# Design review: an antibody Fv against UPF0102 protein IMX26_04415

The target, bacterial UPF0102 protein IMX26_04415: MSYNIVLGARGEKLACKYLKHKGYKIIETNFRCKLGEIDIIAEHRDTLVFVEVKTRTGDKYGLPQEAITNHKKLKIKRTAQFYMASKHIDMQLFLFRFDCIALVLKKGSNRPEYFRHIKNIYL

The starting Fv: VH: QVQLVQSGAEVKKPGSSVKVSCKASGGTFSNSTISWVRQAPGQGLEWMGGIFPLNGSTNYAQKFQGRVTITADESTSTAYMELSSLRSEDTAVYYCARRVFNFDFTPGEKVWGQGTMVTVSS VL: QSVLTQPPSVSGAPGQRVTISCTGGNSNGGISSGVHWYQQLPGAAPKLLIYGRKTRASGVPDRFSGSQSGTSASLAITGLQADDEADYYCQSYRIATEHGFFGGGTQLTVL

Computed backbone of the complex, before any changes:
């Protein structure tokens, strides 16, 4: 049983709970295809929101956010398009947004030491 | 320029099947979905279903579930719609439509085929 | 069974403004989607006019405009011309059923 897998699953659960509390409707979690992965897919108002969840331990508190390269931006956008095509979602009828939720968990605690919802990370 | 060319008109008897083809030219097939829409004489547009050729996923309108099969051959850039157990009310023009995706979510090209008349008569 | 309702017909004189309504969009309990508008001239395949809510397709003149509020969408045509005589369809998408659907269509007559 990998500690990182358990940590990631806890982070995603907290992110979903947060998004539901903020009025988001969770459509799907952990979408995977040959082009990449999307942690959370949610609806907020008239917008489909694709969310990446980054979970770290308390020992890494304050680490800088990783810079997002053009390659990473393209990969995530392609993955979202693949998802929408696979679900036959007409992407011209919906608004789209890419978000990141970054959080830090302490061992044995369900309360994050750090929590940030960063909207529109791929403008 | 992307074009969609459909197979020719068909006359069919009740109870038989029809398979209409839709060949894409002038663009890539893999970055798109193909939809099928029909229009009975004097009637409106009716969505039947669609396919994403890259992974073969399909979606069918409930009215046609069990009677329609949509397929695609990526190597020939051709989509197919087969409708079985034909009835006289299936007499219609059958259109294919293609939507191309852009990586930045800007609007993709949407192109319609010329239509295929299918007449079902006894 | 379309969930989008359009008037069966509308008419107007050249130079006038007409509107075509489309009611019953995807606002119930899910993602509120936009509405596409298509023009179908006699004997032709449909042509996209407006996509999303109000964005004109390439080559569509400014006198065609779309708007949407709640579960209602509208196509407005100003400066009506004889060549505008056609059938007009709205189309939307419902995530719960994972398919697109059209309104019943509106026949525009130019008097």
């Amino acid at each position: 049983m990998s500690y990182n897998i358990v940590l990631g699953a806890r982070g995603e659960k907290l992110a979903c709970k947060y998004l539901k509390h903020k009025g988001y409707k969770i459509i799907e979690t952990n979408f995977r295809c040959k082009l990449g992965e999307i942690d959370i897919i949610a609806e907020h108002r008239d917008t489909l929101v694709f969310v990446e969840v980054k979970t770290r331990t308390g020992d890494k508190y304050g680490l800088p956010q990783e810079a997002i390269t053009n390659h990473k931006k393209l990969k995530i956008k392609r993955t979202a398009q693949f998802y929408m095509a696979s679900k036959h979602i007409d992407m011209q009828l919906f608004l789209f947004r890419f978000d990141c939720i970054a959080l830090v968990l302490k061992k044995g605690s369900n309360r994050p030491e750090y929590f940030r919802h960063i909207k529109n990370i791929y403008l | 320029q992307v074009q969609l060319v459909q197979s020719g008109a068909e006359v069919k008897k009740p109870g038989s099947s029809v398979k209409v083809s839709c060949k894409a030219s002038g663009g890539t097939f893999s970055n798109s979905t193909i939809s099928w829409v029909r229009q009975a004489p004097g009637q409106g547009l009716e969505w039947m279903g669609g396919i994403f050729p890259l992974n073969g996923s399909t979606n069918y309108a409930q009215k046609f579930q069990g009677r329609v099969t949509i397929t695609a051959d990526e190597s020939t850039s051709t989509a197919y719609m087969e409708l079985s157990s034909l009835r006289s009310e299936d007499t219609a023009v059958y259109y294919c439509a293609r939507r191309v995706f852009n990586f930045d979510f800007t609007p993709g090209e949407k192109v319609w085929g010329q239509g295929t008349m299918v007449t079902v008569s006894s | 069974q379309s969930v989008l309702t359009q008037p069966p017909s509308v008419s107007g004189a050249p130079g006038q403004r007409v509107t075509i309504s489309c009611t019953g969009g995807n606002s119930n309990g899910g993602i509120s989607s936009g509405v596409h508008w298509y023009q179908q001239l006699p004997g032709a395949a449909p042509k996209l006019l407006i996509y999303g809510r109000k964005t004109r397709a390439s080559g569509v003149p400014d006198r065609f405009s779309g708007s949407q509020s709640g579960t209602s969408a509208s196509l407005a045509i100003t400066g009506l011309q004889a060549d505008d005589e056609a059938d007009y369809y709205c189309q939307s998408y419902r995530i719960a059923t994972e398919h697109g659907f059209f309104g019943g269509g509106t026949q525009l007559t130019v008097l």

The site spans a target helix carrying Gln81, Phe82, Ala85 and Ser86, the following loop from His88 to Phe94, and an acidic edge at Glu43 and Asp46. Binder residues are always marked heavy or light, and unmarked residues are the target's. Numbering is sequential along each chain. All structures and outcomes come from a predictive model, and none is confirmed by experiment.

## Heavy serine 57 to methionine, heavy phenylalanine 101 to arginine, light isoleucine 31 to leucine

In the starting Fv, the first baseline, heavy Ser57 hydrogen-bonds to Ser86 and His88, heavy Phe101 rests on Ala85 and Met91, and light Ile31 meets Glu43, Leu48 and Phe94. The mutant scores below the baseline and is dropped. The model cannot place it reliably, though a charge on a nonpolar patch is a plausible cost.

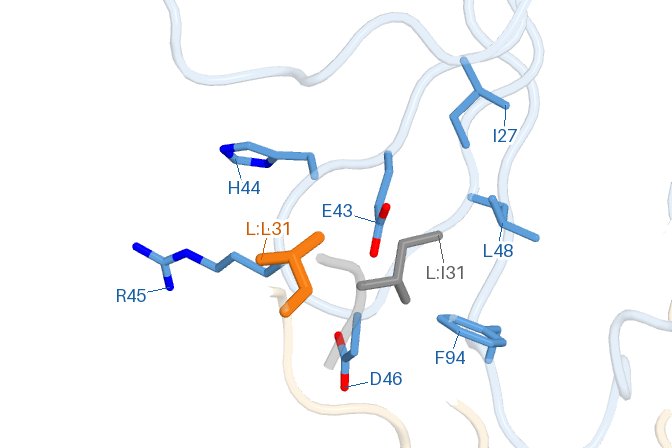
Light isoleucine 31 (gray) to leucine (orange), with target residues including Glu43, Leu48 and Phe94 in blue. These views use one predicted model apiece and draw its polar contacts as dashes; the text goes by what most predictions agree on, which may be fewer bonds.

## Heavy aspartate 104 to glycine, light serine 32 to methionine, light glutamate 98 to arginine

Heavy Asp104 grazes Lys77, light Ser32 grazes Arg45 and Asp46, and light Glu98 has no lasting partner. Computed binding hardly moves, so the baseline stays. The replacements make faint contact at most, which probably explains why.

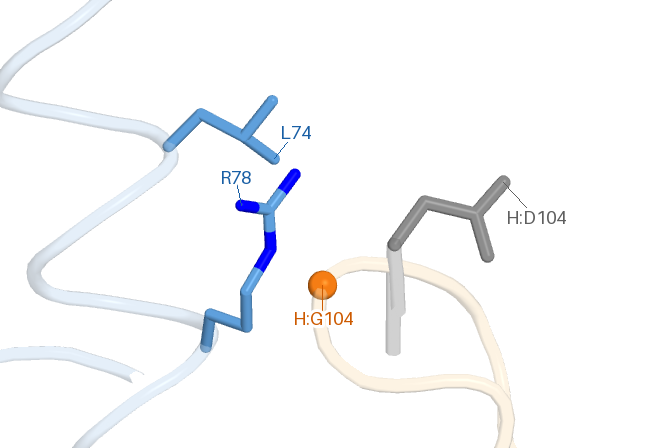
Heavy aspartate 104 to glycine near Leu74 and Arg78, with the old binder overlaid on the new pose.

## Heavy proline 107 to asparagine, light glycine 30 to glutamine, light tyrosine 93 to leucine

Heavy Pro107 lies against Gln92, and light Gly30 brushes Lys25 and Glu43. Light Tyr93 covers His88, Ile89 and Phe94 and hydrogen-bonds to the Lys87 and His88 backbone. The mutant scores level with the baseline and is not kept. Light Leu93 meets Asp90, Leu93 and Phe94, while a hydrogen bond from heavy Asn107 to Gln81 may offset those lost.

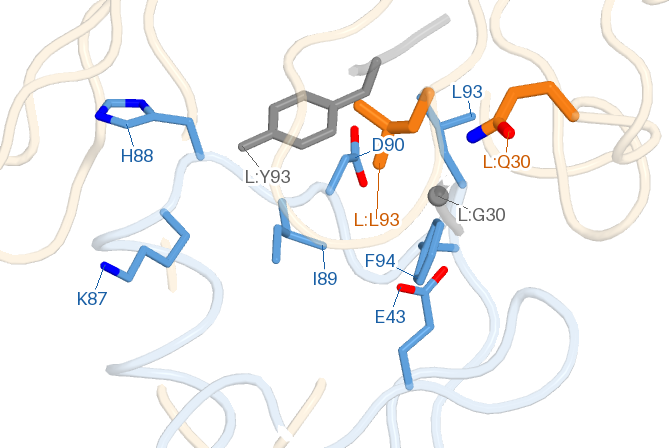
Light tyrosine 93 to leucine and light glycine 30 to glutamine, with Glu43, His88 and Phe94.

## Heavy isoleucine 51 to tyrosine, heavy phenylalanine 101 to tyrosine, light tyrosine 93 to arginine

Heavy Ile51 skims His88, heavy Phe101 covers Ala85 and Met91, and light Tyr93 holds the target loop. The modelled interface is about as good, and the baseline stands. Heavy Tyr101 meets Gln81 and Ala85, suggesting either ring fits, while light Arg93 bonds to the Asp46 and Leu93 backbone.

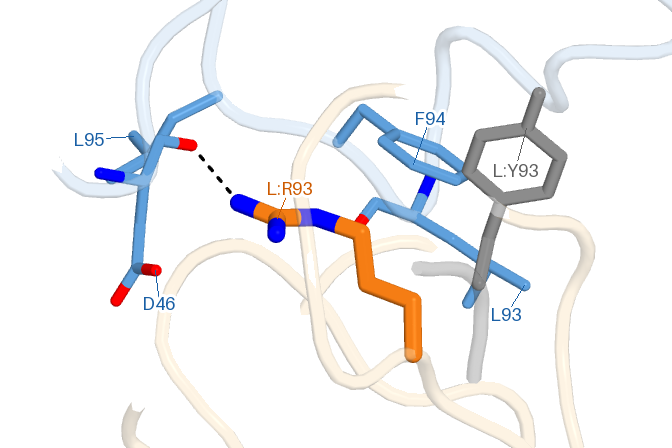
Light tyrosine 93 to arginine near Asp46, Leu93 and Phe94, with the old binder overlaid on the new pose.

## Heavy serine 57 to glycine, heavy arginine 99 to asparagine, light serine 33 to glycine

Heavy Ser57 bonds to Ser86 and His88, heavy Arg99 to Asp90 and Gln92, and light Ser33 touches Phe94. Predicted binding is similar, leaving the baseline in place. Heavy Gly57 retains the backbone bond to His88, and heavy Lys110 takes over the Asp90 salt bridge, possibly compensating for the arginine.

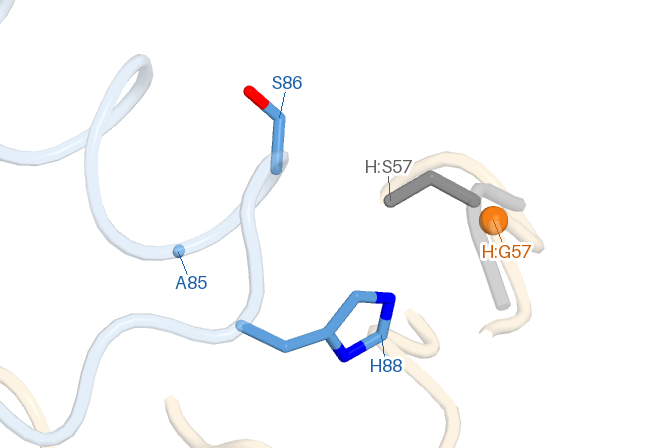
Heavy serine 57 to glycine beside Ala85, Ser86 and His88.

## Heavy threonine 106 to phenylalanine, heavy glutamate 109 to arginine, light tyrosine 93 to phenylalanine

Neither heavy residue has a steady partner, while light Tyr93 bonds to the Lys87 and His88 backbone. Computed binding goes up, and this mutant becomes the baseline. Light Phe93 loses those bonds but adds Leu93 to its packing, and the heavy Phe106 backbone bonds to Gln81. Either could help, but the mutations' effects cannot be separated.

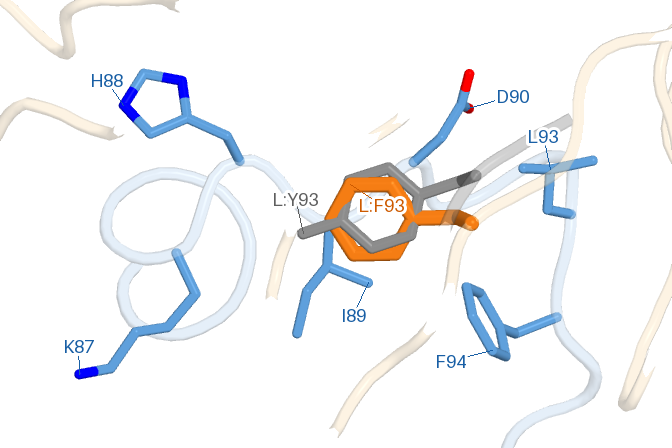
Light tyrosine 93 to phenylalanine among His88, Ile89, Leu93 and Phe94.

## Heavy threonine 33 to valine, light isoleucine 95 to arginine, light glutamate 98 to asparagine

Heavy Thr33 touches Ala85, light Ile95 touches Ile27 and Phe94, and light Glu98 now leans on Lys87. The modelled interface improves, and all three mutations carry forward. Light Asn98 bonds to the Lys87 backbone and contacts His88, while light Arg95 only grazes Asp46. The new bond may contribute, as may the nonpolar match of heavy Val33 to Ala85.

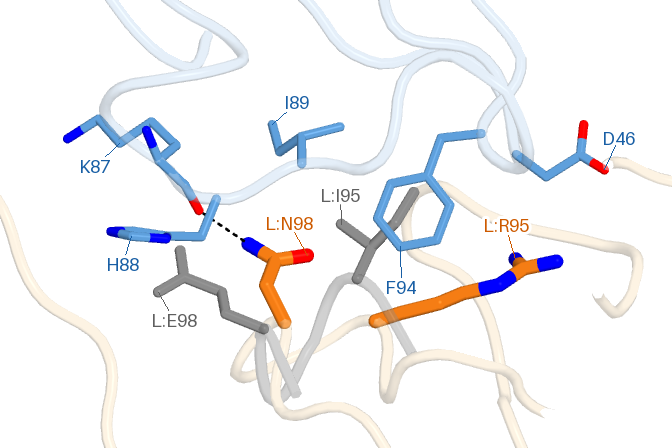
Light isoleucine 95 to arginine and light glutamate 98 to asparagine near Asp46, Lys87 and Phe94, with the old binder overlaid on the new pose.

## Heavy isoleucine 51 to tyrosine, heavy leucine 54 to isoleucine, heavy asparagine 59 to serine

Heavy Leu54 contacts Lys34 and Phe82, and heavy Asn59 rests on His88, which heavy Ile51 skims. The mutant scores far below the baseline and is discarded. No reliable pose explains this. Heavy Tyr51 is tolerated in an earlier mutant, which points tentatively to the other two mutations.

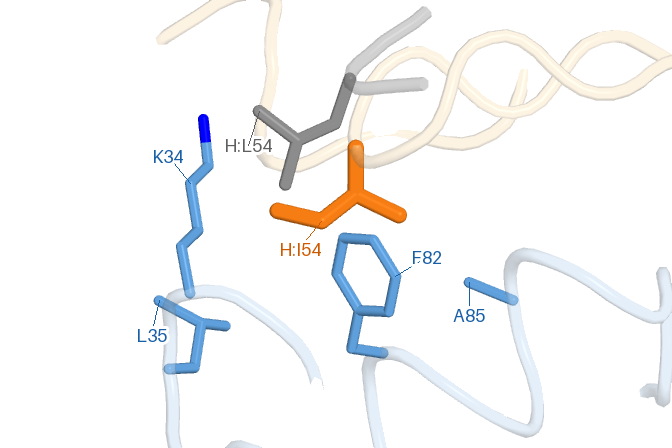
Heavy leucine 54 to isoleucine near Lys34 and Phe82, with the mutant overlaid on the baseline's pose.

## Heavy glycine 108 to aspartate, light isoleucine 31 to asparagine, light glycine 34 to aspartate

The heavy Gly108 backbone bonds to Gln92, light Gly34 brushes Leu93, and light Ile31 now lacks a partner. By the model, the mutant is much less likely to bind, so it is dropped. Heavy Asp108 loses the Gln92 bond, although light Asp34 gains a backbone bond to Leu93 and salt bridges form elsewhere. Replacing flexible glycines with carboxylates beside this partly nonpolar loop may outweigh those gains.

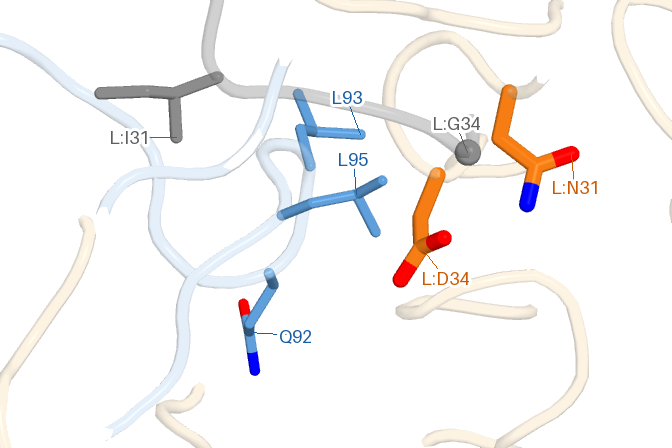
Light isoleucine 31 to asparagine and light glycine 34 to aspartate near Gln92, Leu93 and Leu95, with the old binder overlaid on the new pose.

## Heavy threonine 28 to isoleucine, heavy leucine 54 to glycine, light glycine 100 to histidine

Of these, only heavy Leu54 engages the target, at Lys34 and Phe82. The mutant scores above the baseline and replaces it. Light His100 bonds to the His88 backbone and lies against Asp90, a plausible source of the gain, since heavy Gly54 merely skims Phe82 and heavy Ile28 stays clear.

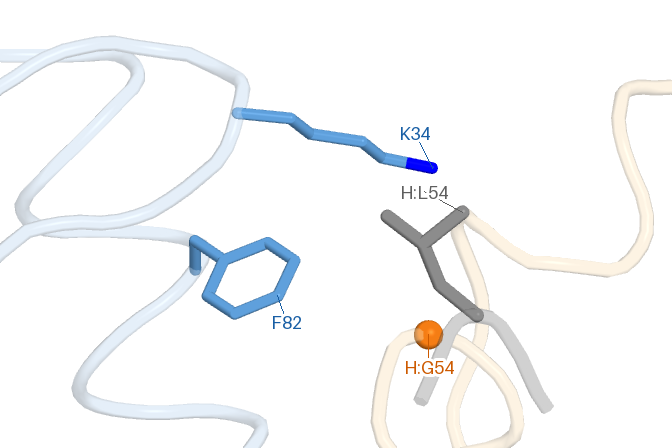
Heavy leucine 54 to glycine beside Lys34 and Phe82.

## Heavy serine 57 to histidine, light serine 33 to phenylalanine, light histidine 100 to tyrosine

Heavy Ser57 bonds to Ser86 and His88, light Ser33 brushes Leu93 and Phe94, and light His100 holds His88 and Asp90. Computed binding goes down, and the baseline stays. Yet heavy His57 keeps both partners, light Phe33 meets Phe94, and light Tyr100 adds a bond to the Asp90 backbone. The contacts offer no clear explanation.

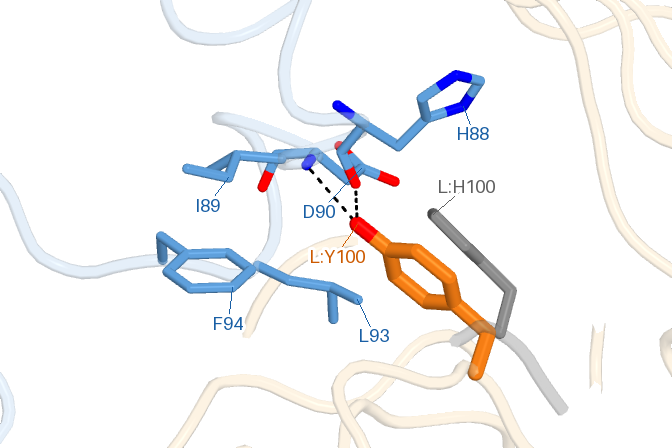
Light histidine 100 to tyrosine beside His88, Asp90 and Leu93.

## Heavy valine 33 to isoleucine, heavy phenylalanine 52 to tyrosine, heavy serine 57 to alanine

Heavy Val33 touches Ala85, heavy Phe52 covers Phe82, Ala85 and Ser86, and heavy Ser57 bonds to Ser86 and His88. The mutant roughly matches the baseline and is not kept. Packing persists, and heavy Ala57 retains the His88 bond, suggesting the serine hydroxyl is dispensable.

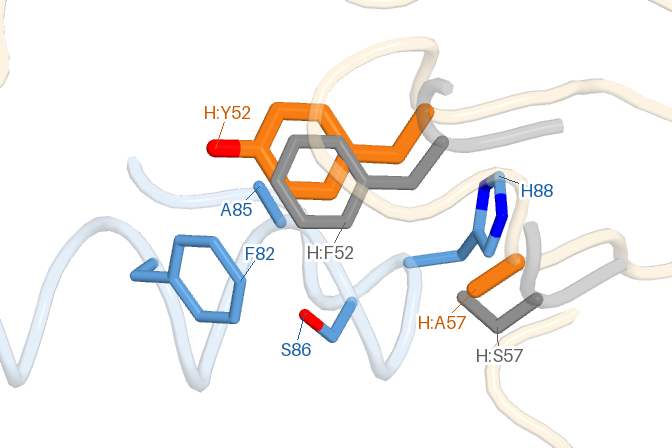
Heavy phenylalanine 52 to tyrosine and heavy serine 57 to alanine, with Phe82, Ser86 and His88.

## Heavy glycine 54 to leucine, light arginine 95 to leucine, light histidine 100 to proline

Heavy Gly54 skims Phe82, light Arg95 now pairs with Glu43 and touches Phe94, and light His100 holds His88 and Asp90. The modelled interface deteriorates, so the baseline stands. Both leucines find packing, but the Glu43 salt bridge disappears and light Pro100 has no steady contact. Those polar losses are the likely cost.

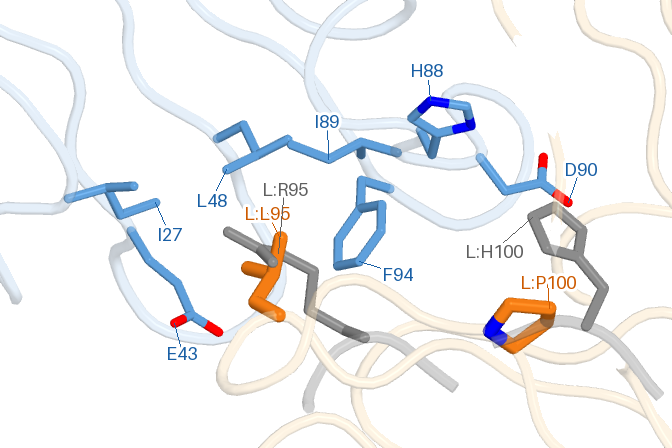
Light arginine 95 to leucine and light histidine 100 to proline, with Glu43, His88 and Phe94.

## Heavy phenylalanine 52 to tyrosine, heavy serine 57 to arginine, heavy glycine 108 to leucine

Heavy Phe52 covers the helix, heavy Ser57 bonds to Ser86 and His88, and heavy Gly108 now only brushes Gln92. Computed binding holds steady, and the baseline remains. Heavy Leu108 settles against Gln92, while the ring's contacts and the His88 bond survive, probably preserving the fit.

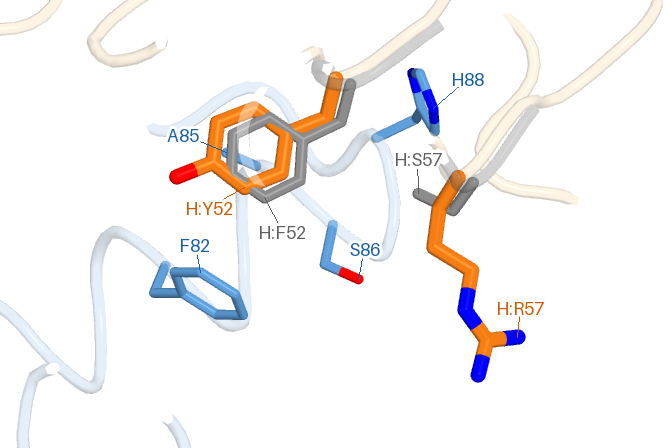
Heavy phenylalanine 52 to tyrosine and heavy serine 57 to arginine, with Phe82, Ser86 and His88.

## Heavy phenylalanine 52 to isoleucine, heavy glycine 54 to serine, light serine 92 to glycine

Heavy Phe52 covers Phe82, Ala85 and Ser86, heavy Gly54 skims Phe82, and light Ser92 grazes Leu93. Computed binding falls sharply, and the mutant is discarded. Heavy Ile52 reaches only Ser86 and His88, and its neighbours lose their hold on Phe82 and Ala85. Losing the flat ring is the likeliest cause, though no mutant isolates it.

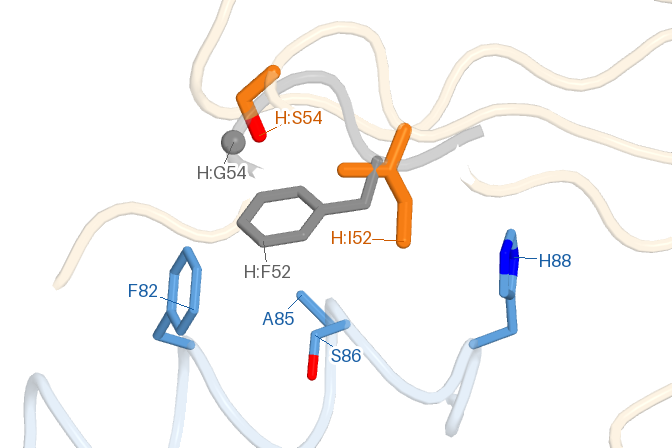
Heavy phenylalanine 52 to isoleucine and heavy glycine 54 to serine, with Phe82, Ala85, Ser86 and His88.

## The mutations carried forward

The best design carries heavy Ile28, Val33, Gly54, Phe106 and Arg109, and light Phe93, Arg95, Asn98 and His100. It scores far above the start, with a confidently modelled interface.

Its sequence: VH: QVQLVQSGAEVKKPGSSVKVSCKASGGIFSNSVISWVRQAPGQGLEWMGGIFPGNGSTNYAQKFQGRVTITADESTSTAYMELSSLRSEDTAVYYCARRVFNFDFFPGRKVWGQGTMVTVSS VL: QSVLTQPPSVSGAPGQRVTISCTGGNSNGGISSGVHWYQQLPGAAPKLLIYGRKTRASGVPDRFSGSQSGTSASLAITGLQADDEADYYCQSFRRATNHHFFGGGTQLTVL

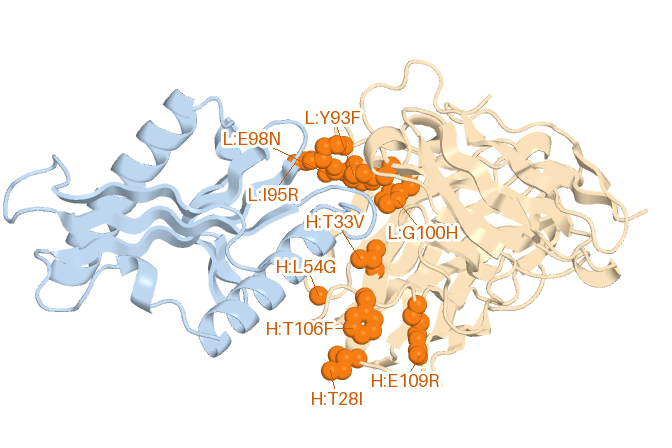
The final complex, with the target pale blue, the binder pale orange and the mutated side chains as orange spheres.

## What the target wants

Because the mutations come in groups, preferences at single positions are inferences. On the helix, the predictions favor aromatic rings at heavy 52 and heavy 101, a nonpolar side chain at heavy 33 against Ala85, and backbone hydrogen bonds to Gln81. Heavy 57 holds His88 through its backbone and tolerates several side chains, while the best design has glycine at heavy 54.

Along the loop, they favor phenylalanine at light 93 against Ile89 and Phe94, with polar partners around it: light Asn98 and light His100 for the Lys87 and His88 backbone, and light Arg95 for Glu43.

They argue against removing the ring at heavy 52, putting a charge at heavy 101, or placing aspartates at heavy 108 and light 34 together. Extra contacts alone do not ensure better predicted binding.